# Side-chain replacements in a minibinder against a RimI-like acetylase

An aspartate at the end of a helix places a negative charge beside a largely nonpolar patch of alanine, valine, leucine and proline. This site belongs to the target, a ribosomal protein S18 acetylase RimI-like enzyme from Pseudomonadota. All structures and binding changes described here are computational predictions, not experimental observations.

Target sequence: MTPGIARTVRVEPCDPHDPEAVAVMERLSEALAAITGDGGTSSFDPADVLVPRALFVVARNGEGAVIGCGAYRPLEEEVAEIKRMYADQGCGAAVLAALEAGASADGYREVRLSTRKVNTRATAFYRRHGYAPVAAYGRYVGREESVCMGRVLDEAIRAPNAGKAFESIRERLKSPNLSPETPESGQ

Starting binder, 91 residues: MKDELTPEDRERAGEYLLKVRRRPAARRFLAVVFINFDYGVDDEVIARAVKRLLNRYFPEDPGLGDELVRLFKEYREPVLGLVAEIIIDPQ

The binder lays its second helix across the patch, with its Arg28 meeting that aspartate, target Asp106. Its fifth helix and tail add further contacts. Each variant is made from, and compared with, the reference: the best design so far, initially the starting binder.

(1) Arg28Ser shortens the binder arginine that forms a salt bridge with target Asp106 and rests against target Leu55. The variant is predicted to associate far less readily than the reference. No reliable bound arrangement emerges. Serine probably lacks both the charge to pair with the aspartate and the length to cover the leucine.

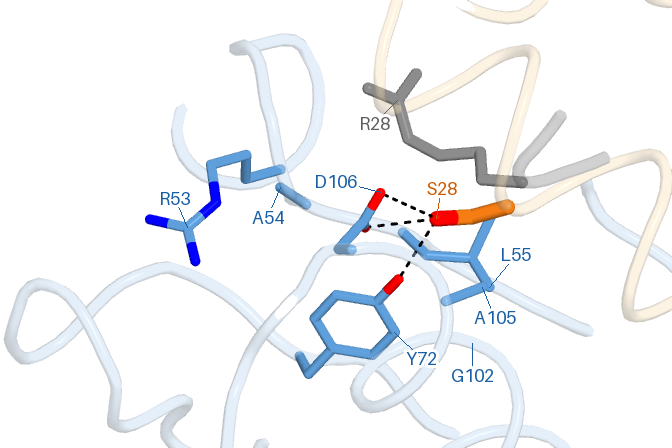
Arg28Ser with target Leu55, Ala105 and Asp106, showing the old side chain in gray, the new one in orange and target residues in blue. Throughout, dashed lines are the polar contacts of just the one model drawn; only those that persist from model to model count as bonds in the text.

(2) Pro24Asn replaces a proline in the binder's second helix that grazes target Asp106. Following this replacement, the binder is expected to bind far less tightly. It shifts, leaving Asn24 just touching target Glu181 and Pro183. Packing against target Val11 and Glu12 is reduced, despite new contacts with target Ala93 and Ala101. The rigid proline may help set the helix in position.

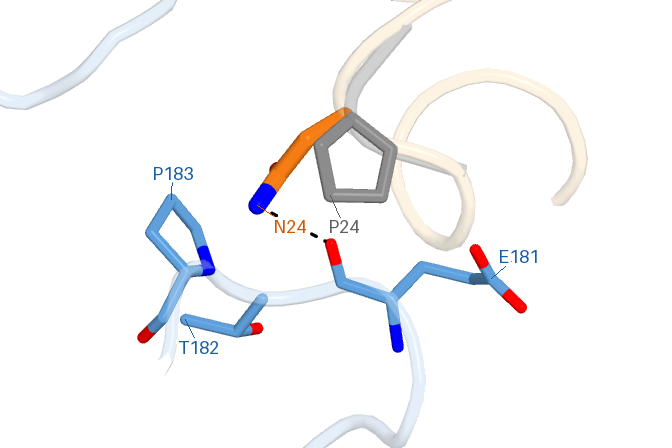
Pro24Asn with target Glu181, Thr182 and Pro183, the old binder superimposed on the new pose.

(3) Gln91Glu adds a negative charge to the binder's last residue, which lightly contacts target Arg109. Compared with the reference, it produces far looser predicted binding. The binder's placement becomes uncertain. The contacts do not explain this, since glutamate near arginine would ordinarily seem favorable.

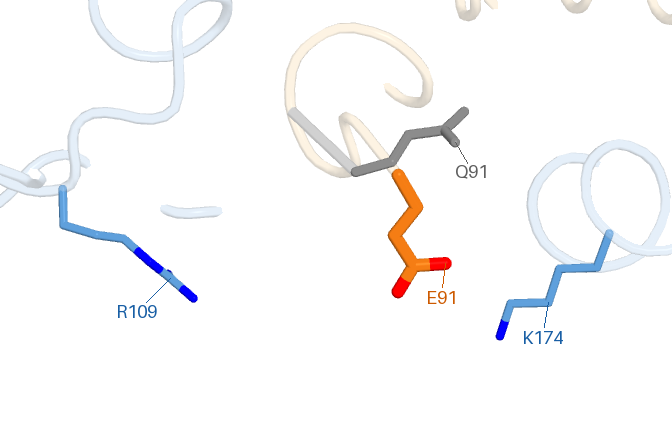
Gln91Glu with target Arg109 and Lys174.

(4) Asp38Glu lengthens an acidic side chain in the binder's second helix that lies against target Gly163. In the model, the variant underperforms the reference by a wide margin and has no dependable pose. Because the charge is unchanged, the added length may be difficult to accommodate against the target backbone.

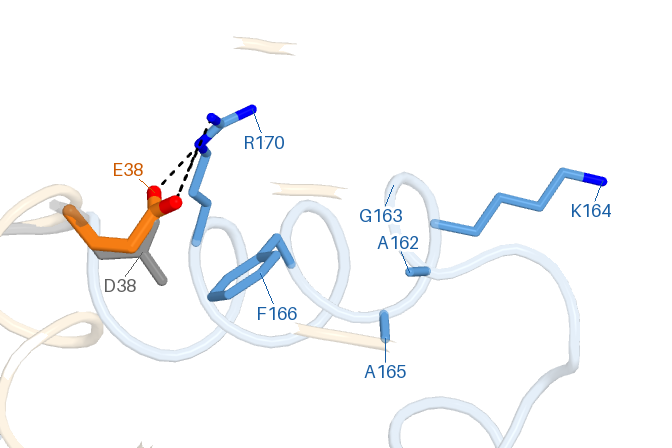
Asp38Glu with target Gly163, Lys164 and Phe166.

(5) Ile87Lys puts a charge in the binder's fifth helix, where isoleucine brushes target Ala105. Its computed binding is far weaker than that of the reference. The complex is poorly defined. With so little direct contact to lose, the cost may lie in the binder's own packing.

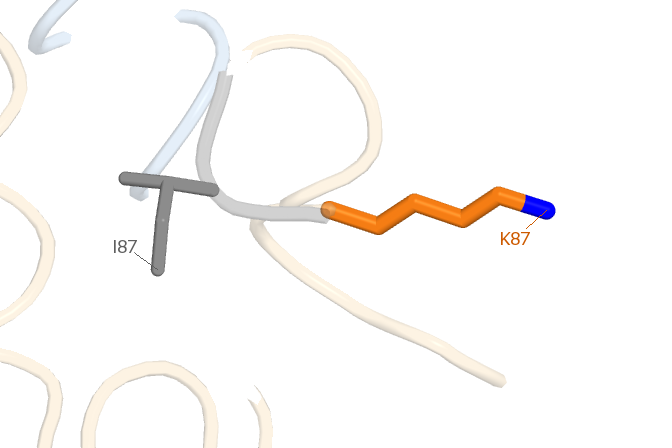
Ile87Lys superimposed on the earlier design's pose, with no target residue near enough to draw.

(6) Ile88Met changes a fifth-helix binder residue that packs against target Ala101 and hydrogen-bonds through its backbone to target Ser104. The replacement seems to hurt predicted binding. In the shifted complex, methionine keeps the hydrogen bond but trades Ala101 for target Phe166. Branched isoleucine probably fits the surface over the alanine better than a flexible, unbranched chain does.

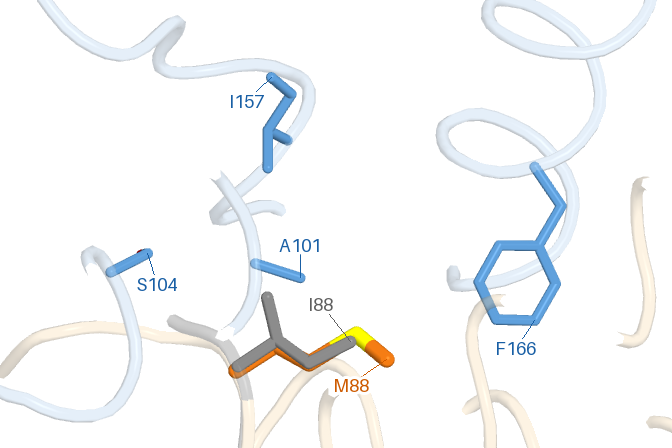
Ile88Met with target Ala101, Ser104, Ile157 and Phe166.

(7) Ala31His enlarges a second-helix binder residue that sits against target Ala101. This variant is predicted to associate much less readily than the reference. It cannot be placed with confidence. Opposing alanines let helices approach closely, which probably leaves no room for a histidine ring.

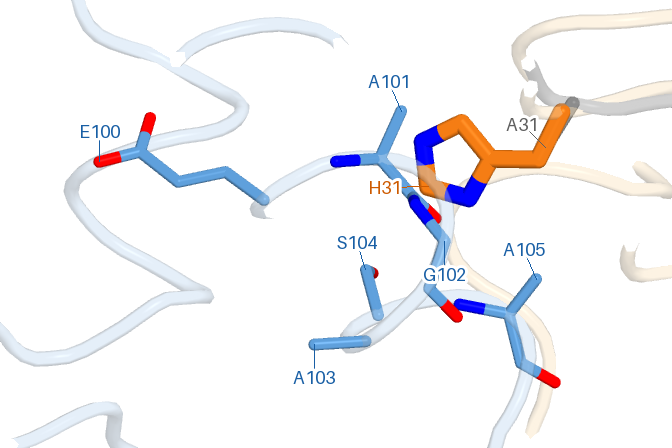
Ala31His superimposed on the earlier design's pose, with target Ala101, Ser104 and Ala105.

(8) Leu18Phe alters a residue in the binder's first helix that has no persistent target contact. With phenylalanine here, the binder is expected to hold the target far less tightly. No trustworthy pose results, and the contacts offer no explanation, although the ring might disturb the binder's fold.

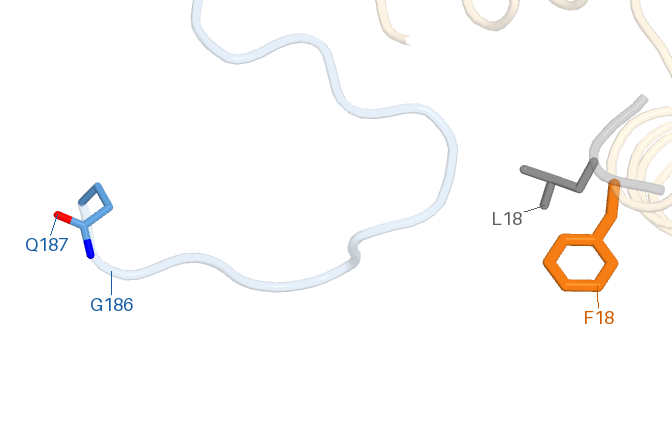
Leu18Phe with target Gly186 and Gln187.

(9) Asn36Val replaces a second-helix binder residue that lies against target Arg10 and Val11 and hydrogen-bonds to the Val11 backbone. It produces much looser modelled binding than the reference, without a well-defined complex. Valine has no polar side-chain group, so it probably leaves the backbone of this target strand without a partner.

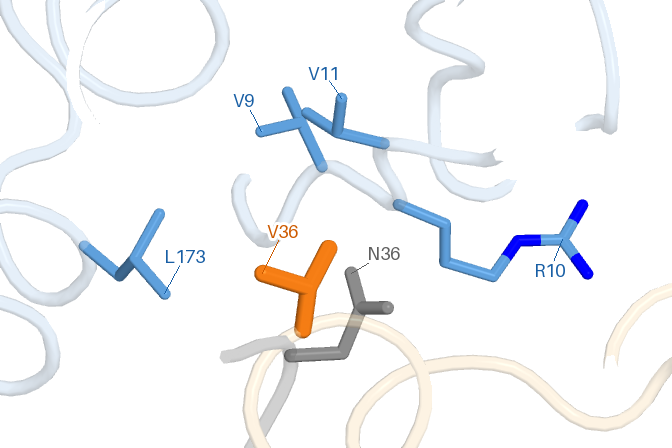
Asn36Val with target Val9, Arg10 and Val11.

(10) Asp38Trp puts a large aromatic ring where the binder's aspartate meets target Gly163. The variant falls far short of the reference in predicted binding, and its position is unresolved. Glutamate and tryptophan differ in chemistry but are both larger than aspartate, which suggests limited space here.

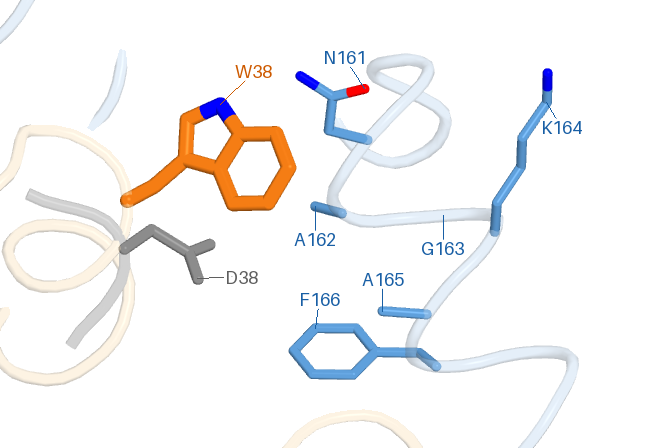
Asp38Trp with target Ala162, Gly163 and Phe166.

(11) Ile87Phe makes an aromatic residue of the binder isoleucine that skims target Ala105. Computed binding is far weaker than that of the reference, and no convincing arrangement appears. Taken with the lysine variant, this suggests that the position depends on isoleucine's shape, and that nonpolar character alone is insufficient.

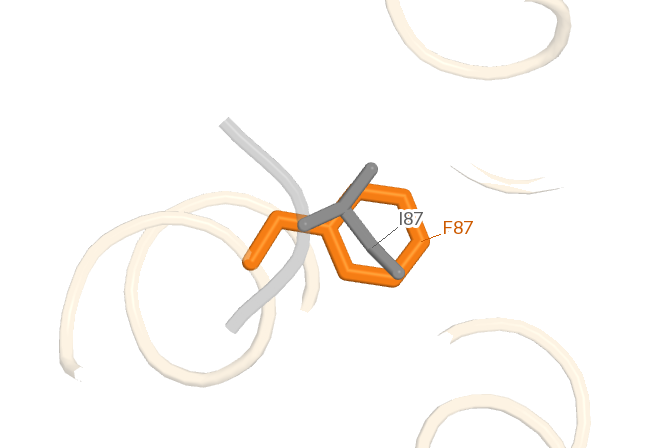
Ile87Phe, with no target residue within drawing distance.

(12) Val41Ala trims a binder loop residue that leans on target Arg10. The replacement appears neutral for predicted binding and is not carried forward. Alanine makes only a glancing contact with target Val9, so the valine's packing probably contributes little.

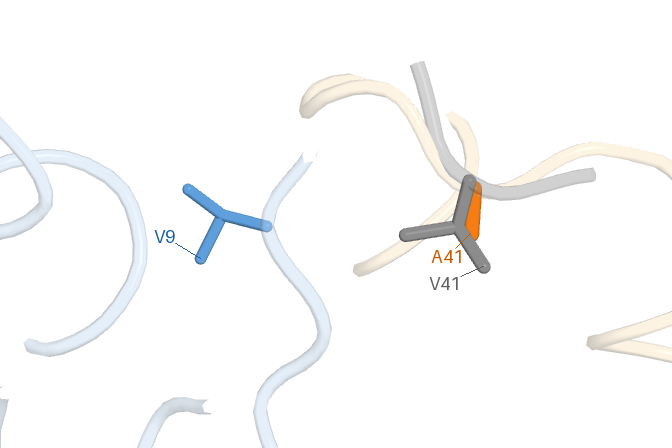
Val41Ala with target Val9, the old binder superimposed on the new pose.

(13) Gly14Ile adds a side chain in the binder's first helix, at a position with no lasting target contact. The variant is predicted to associate more readily and becomes the reference. The pose shifts, but Ile14 also makes no steady contact with the target. Any explanation is therefore indirect: replacing flexible glycine may stabilize the helix or improve internal packing.

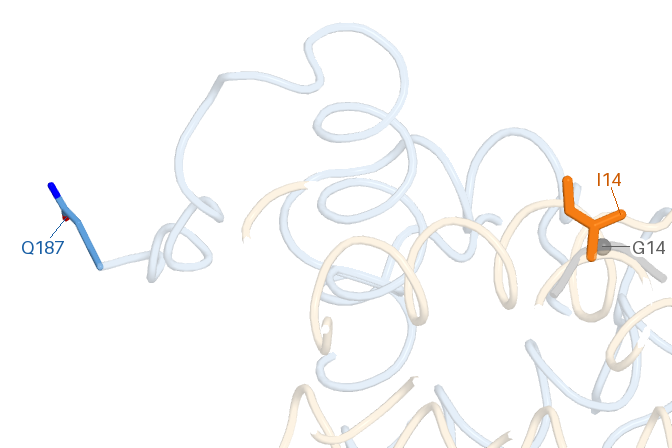
Gly14Ile with target Gln187.

(14) Phe29Glu replaces an aromatic residue in the binder's second helix that covers target Pro13 and Leu55. Following this replacement, the binder is expected to bind far more tightly, and it becomes the reference, with Ile14 retained. Glu29 keeps the Pro13 contact and gives up Leu55, while in the shifted pose binder Ile88 reaches target Ile157. Removing the ring may let the binder seat better, and glutamate may suit a partly exposed position, but the effects of size and charge are not separated.

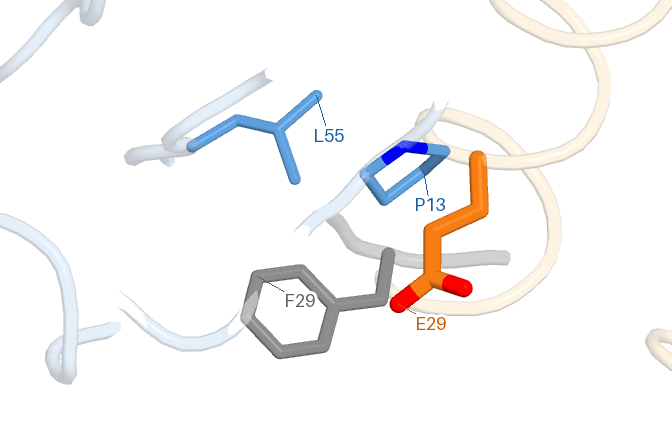
Phe29Glu with target Pro13 and Leu55.

(15) Asp89Ser removes a charge from the binder's tail, where the reference forms salt bridges with target Arg158 and Arg170. It produces roughly equivalent predicted binding and is not retained. The binder moves, and serine only brushes target Ser104, Ile157 and Arg158. The salt bridges may bring little net benefit, as is common where water competes for charged groups.

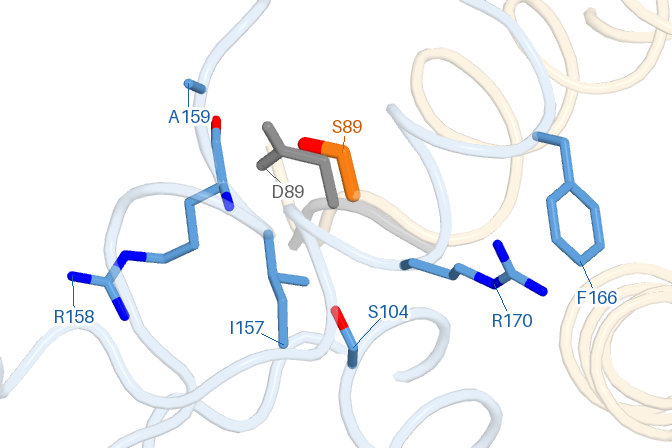
Asp89Ser with target Ser104, Ile157, Arg158 and Arg170.

(16) Asp89Gln exchanges the same arginine-paired binder aspartate for a longer, neutral amide. In the model, the variant about matches the reference, which stays unchanged. Glutamine rests against target Arg158 in a shifted pose, and binder Pro90 loses contact with target Gly107. This again suggests that the charge is dispensable.

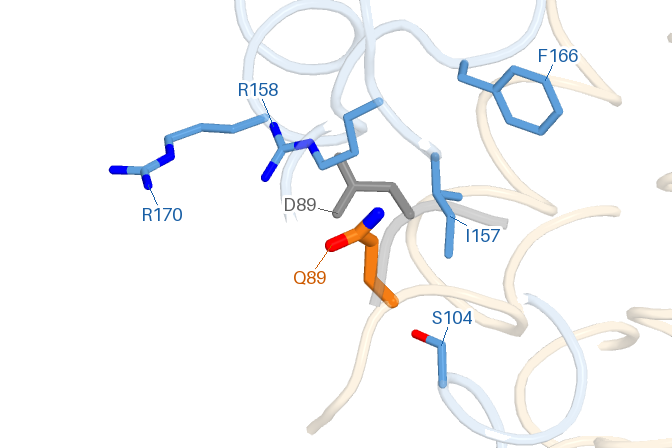
Asp89Gln with target Ile157, Arg158 and Arg170.

(17) Arg27Met replaces a second-helix binder arginine that packs against target Ala105 and hydrogen-bonds to its backbone. Predicted binding is far weaker than that of the reference. Methionine scarcely reaches Ala105, and the binder shifts. Binder Ile87 gains contact with target Ser104 and Ala105, but binder Val32 leaves target Val57, and binder Ile88 loses its packing on target Ala101 and its hydrogen bond to Ser104. The arginine's hydrogen bond, which methionine's side chain cannot donate, probably keeps the wider interface aligned.

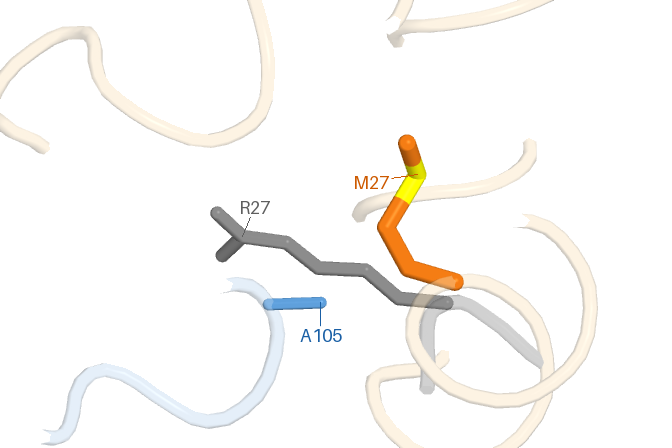
Arg27Met with target Ala105, the old binder superimposed on the new pose.

The best design overall is variant 14, which carries Gly14Ile and Phe29Glu. Its interface is confidently modelled, and its predicted binding is far stronger than that of the starting binder.

Final sequence: MKDELTPEDRERAIEYLLKVRRRPAARRELAVVFINFDYGVDDEVIARAVKRLLNRYFPEDPGLGDELVRLFKEYREPVLGLVAEIIIDPQ

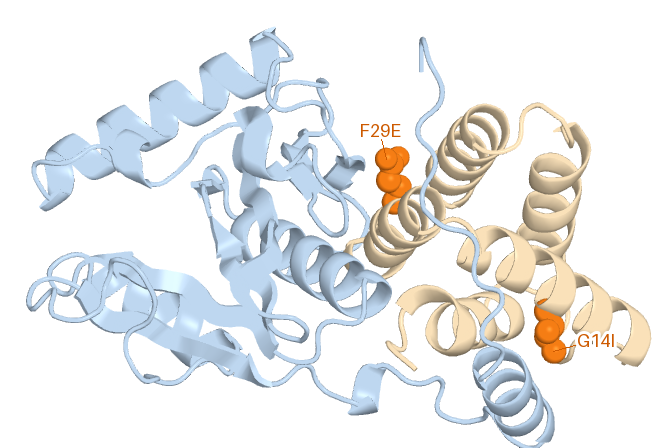
The final complex, with the target in pale blue, the binder in pale orange and the side chains from Gly14Ile and Phe29Glu as orange spheres.

Against this target, the predictions favor a closely fitting helix held by polar contacts. On the binder, these come from Arg27 at the backbone of target Ala105, Arg28 at target Asp106, and Asn36 at the backbone of target Val11. Target Ala101 is best matched by the binder's small Ala31 and branched Ile88. Binder Val32, Ile35 and Tyr39 cover the rest of the nonpolar patch, although no variant tests them.

Elsewhere in the binder, the predictions prefer glutamate to phenylalanine at position 29 and isoleucine to glycine at 14, and they tolerate alanine at 41 and serine or glutamine at 89. They favor keeping Leu18, Pro24, Ile87 and Gln91, even though these make little or no target contact. The main changes they argue against are added bulk at positions 31 and 38 and loss of the polar groups at 27, 28 and 36.